The target is YhcF, a DNA-binding transcriptional regulator of the GntR family from Actinomycetota. The site comprises its N-terminal strand, nearby loops and a helical surface.

Target sequence: MLISIDPAEETPLFEQIAASVRSGIMDGSISAGDRMPTAKVLCASLGVNRNTVLHAYQMLRDEGLLELRRGRGATITERAGTLARLSDAVRGLVDEARALGVSADTLARLIRESYPRDLADSPMAATVPVPAPGRVSRHTEGESR

Starting design, a 63-residue minibinder: GVRIRRVAKNHWLLIDENSGRLYLAVLKGKSPEDFEIPKSFSPKITKRVRRVILEALEEDEAQ

Predicted complex (target, then binder):
């Protein structure tokens, strides 16, 4: 299992820690039932603030990837193993989006909007028409020849 | 280079001195050969890291 941070990156440290864990789950290097390092160990080794570690672990818990138990530390959930089954599909989607020049931010928006929600409350943003070609600004009777 | 520090029985800090990137590598109670090393490390650095870890684990067993 690898947890990595780069203090020079713009991404907040708690997000970098969480991303390391998600990446390990997706590539199979982190498995259900694996124990995470304690906050004490991460603080001492990586020089991160204790609240940064707790924030990352709480985020992973809220995502269903981590179980936090008093006295037993943090453990990777069985649900995390289920999410690893999506890894090939996610890689394929990202590869295709990159080939089409779709940004990560746009792809994330498309994925979020594709999830079914209560349609009565949801805008139809995913069905917004593509704008007409830039030369379609006029209508003319001169089209009759 | 890479600087290597053992921070607990199964926990190793790897410091990439060129990038400043820090890695906490955790041995999952398995063979030392299963120890995950960053893919960005050169083969020479990878061999050195594995050797340091293996030597430390052998010292543990000798005690």
């Amino acid at each position: 299992m690898l947890i990595s941070i780069d203090p020079a990156e713009e991404t907040p440290l708690f997000e970098q820690i969480a991303a390391s864990v998600r990446s390990g789950i997706m590539d199979g290097s982190i498995s259900a039932g694996d124990r995470m390092p304690t906050a004490k160990v991460l603080c001492a080794s990586l020089g991160v603030n204790r609240n940064t570690v707790l924030h990352a672990y709480q985020m992973l818990r809220d995502e269903g990837l981590l179980e936090l138990r008093r006295g037993r530390g943090a453990t990777i959930t069985e649900r995390a193993g289920t999410l690893a089954r999506l890894s090939d599909a996610v890689r394929g989607l990202v590869d295709e989006a990159r080939a089409l020049g779709v940004s990560a931010d746009t792809l994330a928006r498309l994925i979020r909007e594709s999830y079914p929600r209560d349609l009565a409350d949801s805008p139809m943003a995913a069905t917004v028409p593509v704008p007409a070609p830039g030369r379609v600004s006029r209508h003319t009777e001169g089209e009759s020849r | 280079g890479v600087r290597i520090r053992r921070v607990a029985k199964n926990h190793w800090l790897l410091i990439d001195e060129n990038s400043g990137r820090l890695y906490l590598a955790v041995l999952k109670g398995k063979s030392p050969e299963d120890f995950e090393i960053p893919k960005s490390f050169s083969p020479k650095i990878t061999k050195r890291v594995r050797r340091v870890i293996l030597e430390a684990l052998e010292e543990d067993e000798a005690q």

All structures and outcomes here are computed predictions, with no measured affinity behind them.

At the start, binder L22, L24 and V26, on the third strand, form backbone hydrogen bonds with target I5, I3 and M1, respectively. Residues below are the binder's unless assigned to the target.

Round 1 tests I53->V in the binder's helix, where isoleucine has no steady target contact. The variant ranks higher and becomes the best design so far. Valine makes no steady contact either, so the contacts do not explain the gain.

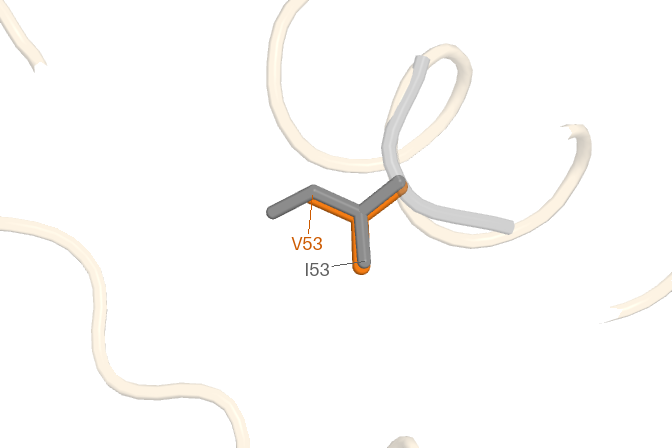
I53->V, with the old side chain gray and the new one orange; target residues, blue in close-ups, are too distant to appear here. Dashes in these pictures mark polar contacts in a single prediction; the text goes by what most predictions agree on, which may be fewer bonds.

Round 2 combines L13->A + K44->A. L13, on the second strand, rests against target S45, while helical K44 has no stable partner on the target. The predicted effect is positive, and both mutations are kept. A13 still meets target S45, R5 gains a hydrogen bond to the backbone of target A44, and L24 trades target L46 for target V41 and S45. A smaller residue at 13 may let the sheet settle against the target helix, though neither mutation is tested alone.

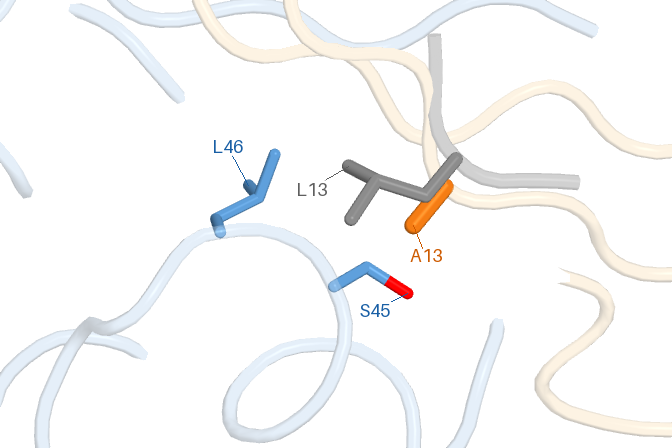
L13->A beside target S45 and L46.

Round 3 tries R5->V + A13->L + L24->I. First-strand R5 bonds to target A44, A13 touches target S45, and L24 sits among target P37, V41, L42 and S45. This ranks far lower and is dropped. V5 loses the hydrogen bond and L13 still touches target S45. I24 keeps its backbone pairing but exchanges target P37 and V41 for L46. The lost bond, the restored bulk and isoleucine's branching near the backbone could each contribute.

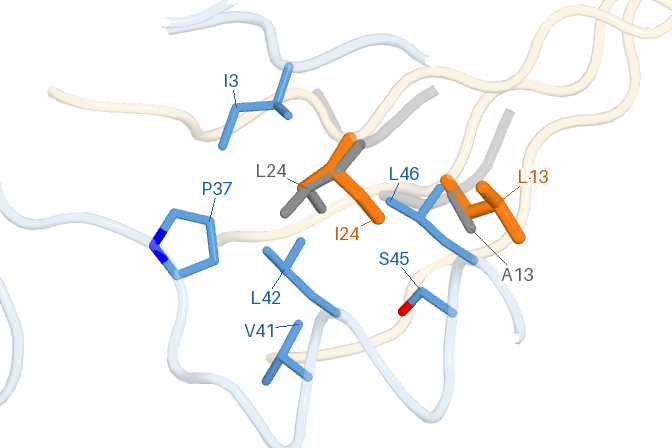
L24->I and A13->L with target I3, P37, V41, L42, S45 and L46.

In round 4 the mutations are L22->P + F35->I + I45->D. The L22 side chain contacts target I5 and L46; loop residue F35 and helical I45 lack steady target contacts. The ranking is essentially unchanged, and the set is not adopted. Proline, lacking an amide hydrogen, loses the backbone bond but touches target I5, P7 and L46. R21 gives up its salt bridges and bonds to the backbone of target I5, so gains and losses may cancel.

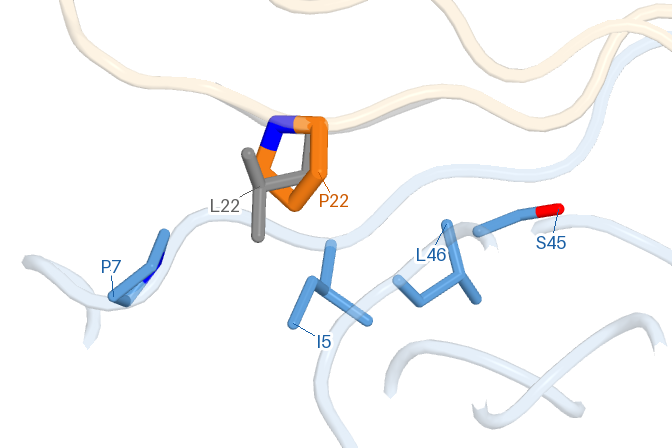
L22->P near target I5, P7, S45 and L46.

Round 5 introduces S19->I + Y23->T + L24->I. Loop residue S19 grazes target D6, third-strand Y23 lies against target L2 and S4, and L24 occupies the patch around target L42. The predicted effect is strongly negative, and the set is discarded. No reliable binding arrangement emerges. I24 is shared with round 3 and is a suspect, but losing the aromatic ring at 23 may also matter.

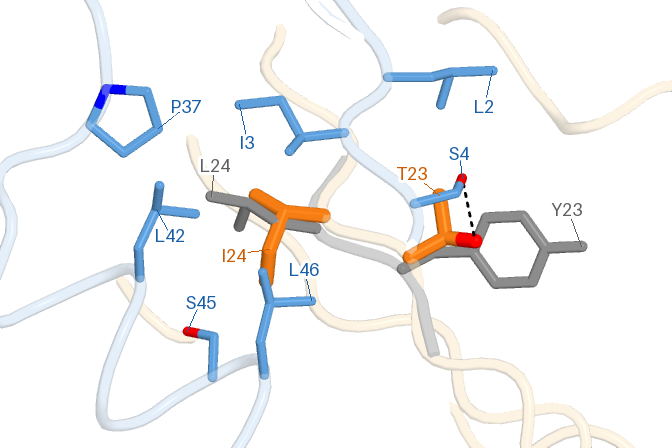
L24->I and Y23->T with target L2, I3, S4, P37 and L42.

Round 6 tests H11->V + L22->S + K28->R. Second-strand H11 touches target P37 and V41, and L22 touches target I5 and L46. Loop residue K28 contacts target M1, bonds to the backbone of target S29 and forms a salt bridge with target D34. The combination is predicted to diminish binding and is not kept. V11 retains only target V41, while S22 keeps leucine's partners with less nonpolar surface. R28 still touches target D34 but loses the salt bridge, and its hydrogen bond moves to the backbone of target R35. Any of these could account for the decline.

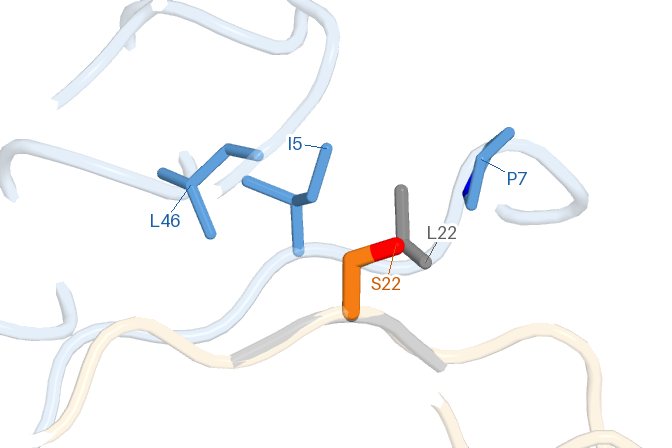
L22->S beside target I5, P7 and L46.

Round 7 makes R5->S + H11->M + L22->F, replacing residues that contact target A44, P37 and V41, and I5 and L46, respectively. It ranks far below the best design so far and is set aside. The binder cannot be placed with confidence, so a lost hydrogen bond or crowding by phenylalanine is only a possible cause.

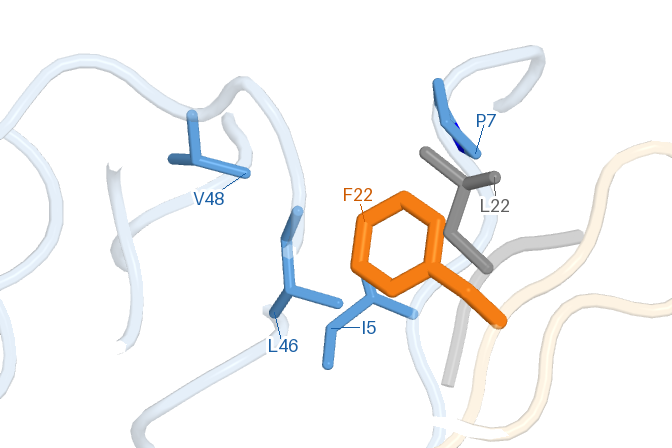
L22->F with target I5, P7, L46 and V48.

Round 8 tests P38->V alone, in a loop where proline leans on target L2. The mutation is predicted to diminish binding sharply, so proline stays. There is no dependable model of the new contacts. Proline's ring restricts the backbone and may hold this loop in a shape that fits the target strand.

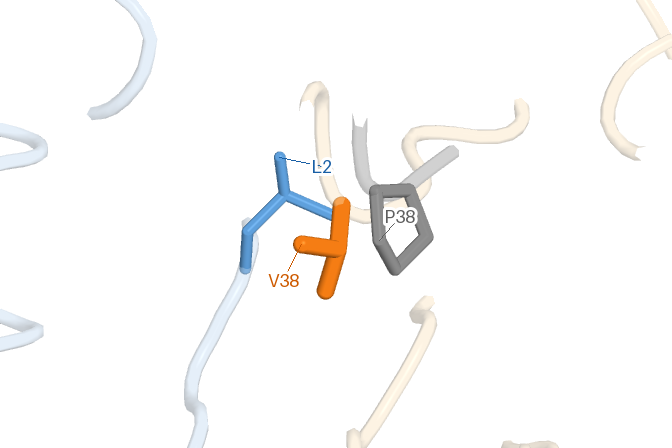
P38->V next to target L2.

Round 9 combines F35->I + I45->D + A56->S, one loop position and two helix positions without steady target contacts. The predicted effect is positive, and all three join the best design so far. The new residues also stay off the interface; elsewhere, V7 gains contact with target A44 and R21 loses contact with target I5. An indirect effect through the fold is plausible. Round 4 shares two of these mutations, so either P22 offsets a benefit there or S56 contributes here.

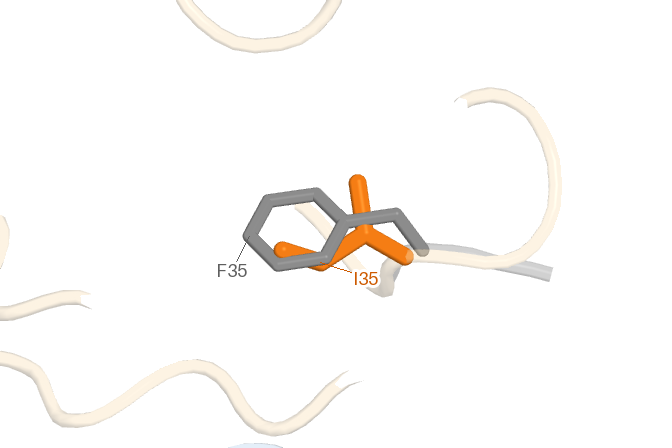
F35->I, with no target residue near enough to draw.

Round 10 tries A8->S on the first strand, where alanine only brushes target V41. The predicted effect is neutral, and A8 remains. Serine has no steady target contact. E36 gains a bond to the backbone of target M1 and is no longer close to the like charge of target D27, while V7 loses target A44. These shifts may balance out.

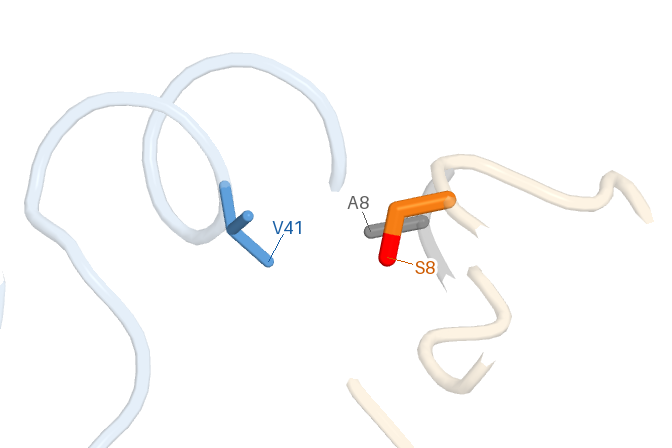
A8->S near target V41.

In round 11, Y23->P replaces the ring lying against target L2 and S4. The variant ranks much lower and is dropped. Its placement on the target is uncertain. Proline between L22 and L24 probably distorts the pairing strand, besides removing the aromatic surface.

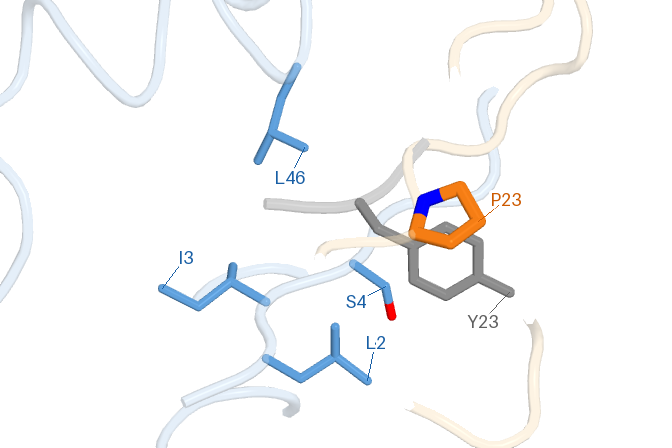
Y23->P, laid onto the earlier design's pose, with target L2, I3, S4 and L46.

Round 12 pairs R21->S + K28->H. Third-strand R21 hydrogen-bonds to target S4 and forms salt bridges with target D6 and E9, while K28 engages target S29 and D34. The predicted effect is negative, and neither is kept. S21 merely skims target I5 and D6, and H28 touches only target M1. Losing charge pairs at both ends of the strand is a likely reason.

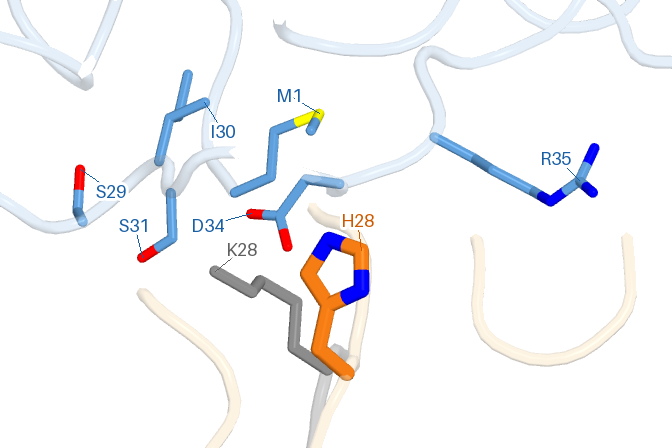
K28->H with target M1, S29, D34 and R35.

Round 13 tests K28->H + E36->M. K28 again starts on target S29 and D34. Loop residue E36 touches target L2, bonds to target S29 and lies near negatively charged target D27. The pair ranks lower and is discarded. H28 touches target M1 and D34 without a salt bridge, and M36 touches target S29 without a hydrogen bond. Relieving the repulsion apparently does not make up for the lost polar contacts.

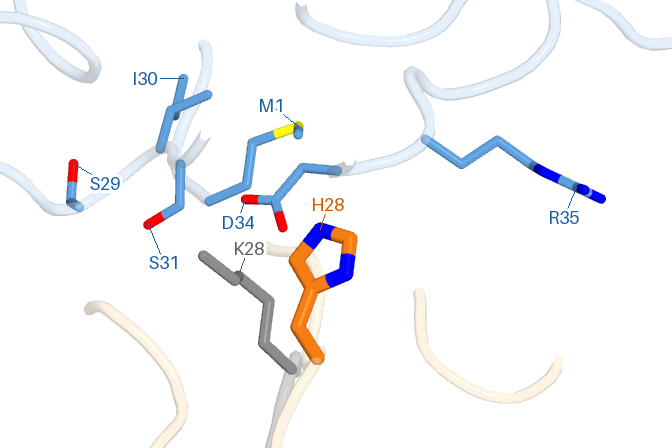
K28->H among target M1, S29, I30, S31 and D34.

Round 14 introduces L24->F + V26->W + K28->Y. L24 fills the patch around target L42, V26 pairs with and rests on target M1, and K28 bridges to target D34. The predicted effect is strongly negative, and none is carried forward. No trustworthy complex results. Three aromatic side chains may be too bulky here, and the lysine's charge is gone too.

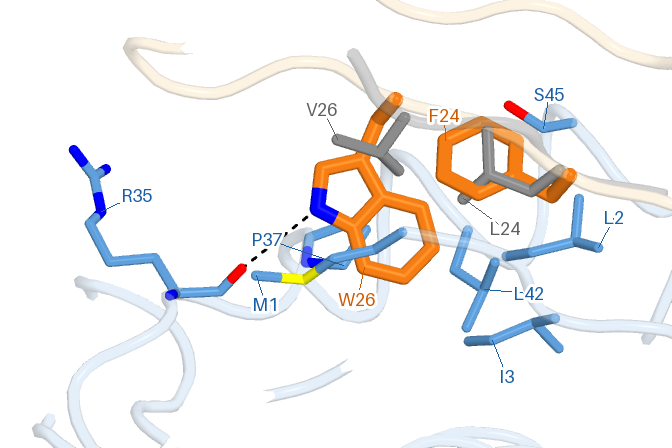
L24->F and V26->W with target M1, I3, P37, L42 and S45.

Round 15 makes H11->L + L22->D, where histidine contacts target P37 and V41 and leucine contacts target I5 and L46. The pair is predicted to diminish binding greatly and is dropped. The new contacts cannot be read reliably. Placing a carboxylate against nonpolar residues is probably costly, though L11 may share the blame.

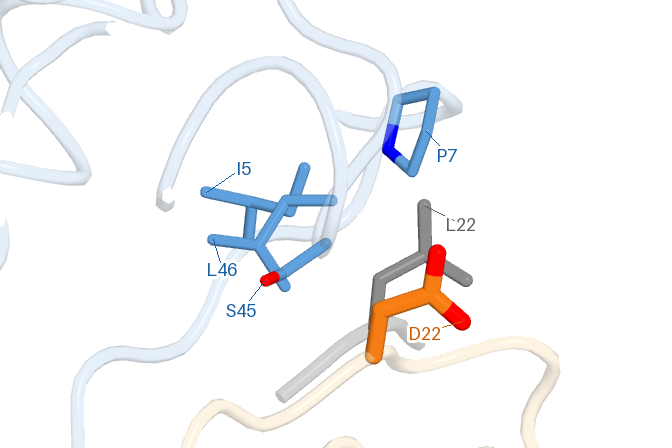
L22->D beside target I5, P7, S45 and L46.

Round 16 tests R21->K, at the arginine that engages target S4, D6 and E9. It ranks about level with the best design so far, which keeps R21. Lysine touches target D6 without the hydrogen bond or salt bridges. Those particular bonds therefore seem dispensable, and a nearby positive charge may be enough.

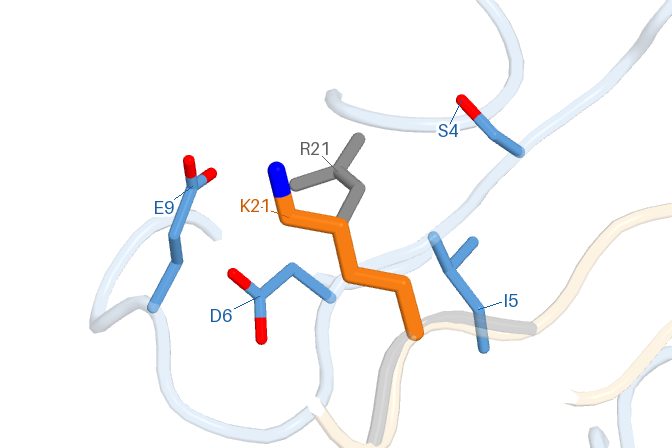
R21->K with target S4, I5, D6 and E9.

Round 17 combines G20->N + Y23->F + L24->F along the third strand. G20 grazes target P7, Y23 contacts target L2 and S4, and L24 contacts target P37, V41, L42 and S45. The variant ranks far lower and is not kept. N20 and F23 preserve the earlier contacts. F24 keeps its backbone bond and adds side-chain contact with target I3 and L46, but loses target V41. Meanwhile V7 loses target A44 and S45, and H11 loses target P37. The larger residue at 24 may lift the neighbouring strands away, although it is not tested alone.

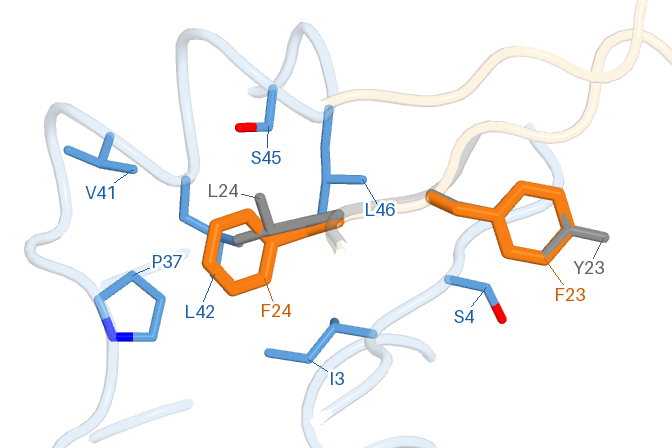
L24->F and Y23->F with target I3, S4, P37, V41, L42, S45 and L46.

The best design overall comes from round 9 and carries L13->A + F35->I + K44->A + I45->D + I53->V + A56->S. It ranks far higher than the start, and its interface is predicted with confidence.

Final sequence: GVRIRRVAKNHWALIDENSGRLYLAVLKGKSPEDIEIPKSFSPADTKRVRRVVLESLEEDEAQ

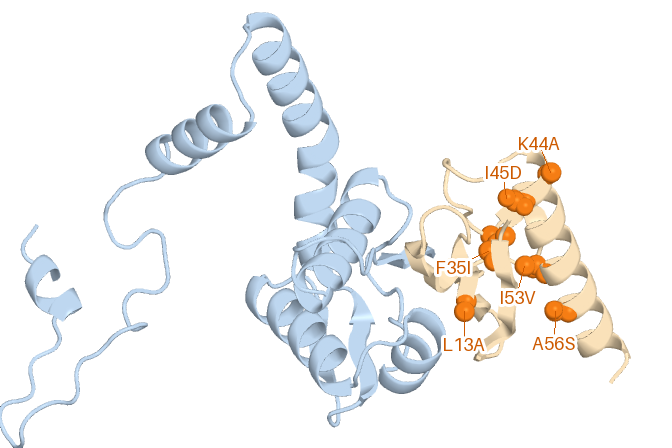
The final complex, with the target pale blue, the binder pale orange and side chains that differ from the start as orange spheres.

For this target, the predictions favor a binder strand whose positions 22, 24 and 26 pair with target I5, I3 and M1 and carry moderately sized nonpolar side chains: leucine, leucine and valine. Y23 and P38 cover target L2. Against the target helix and the loop before it, the favored set is a hydrogen bond donor at 5, valine at 7, histidine at 11 and probably a small residue at 13. Around the edges, the predictions favor a positive charge at 21 near target D6, lysine at 28 for target D34, and possibly a polar partner at 36 for target S29. Changes away from the interface can also be predicted to boost binding.

The clearest things to avoid are proline at 23 and valine in place of P38. Every variant with isoleucine or phenylalanine at 24, with serine, aspartate or phenylalanine at 22, or with H11 or K28 replaced also ranks lower, though that evidence comes entirely from combined mutations.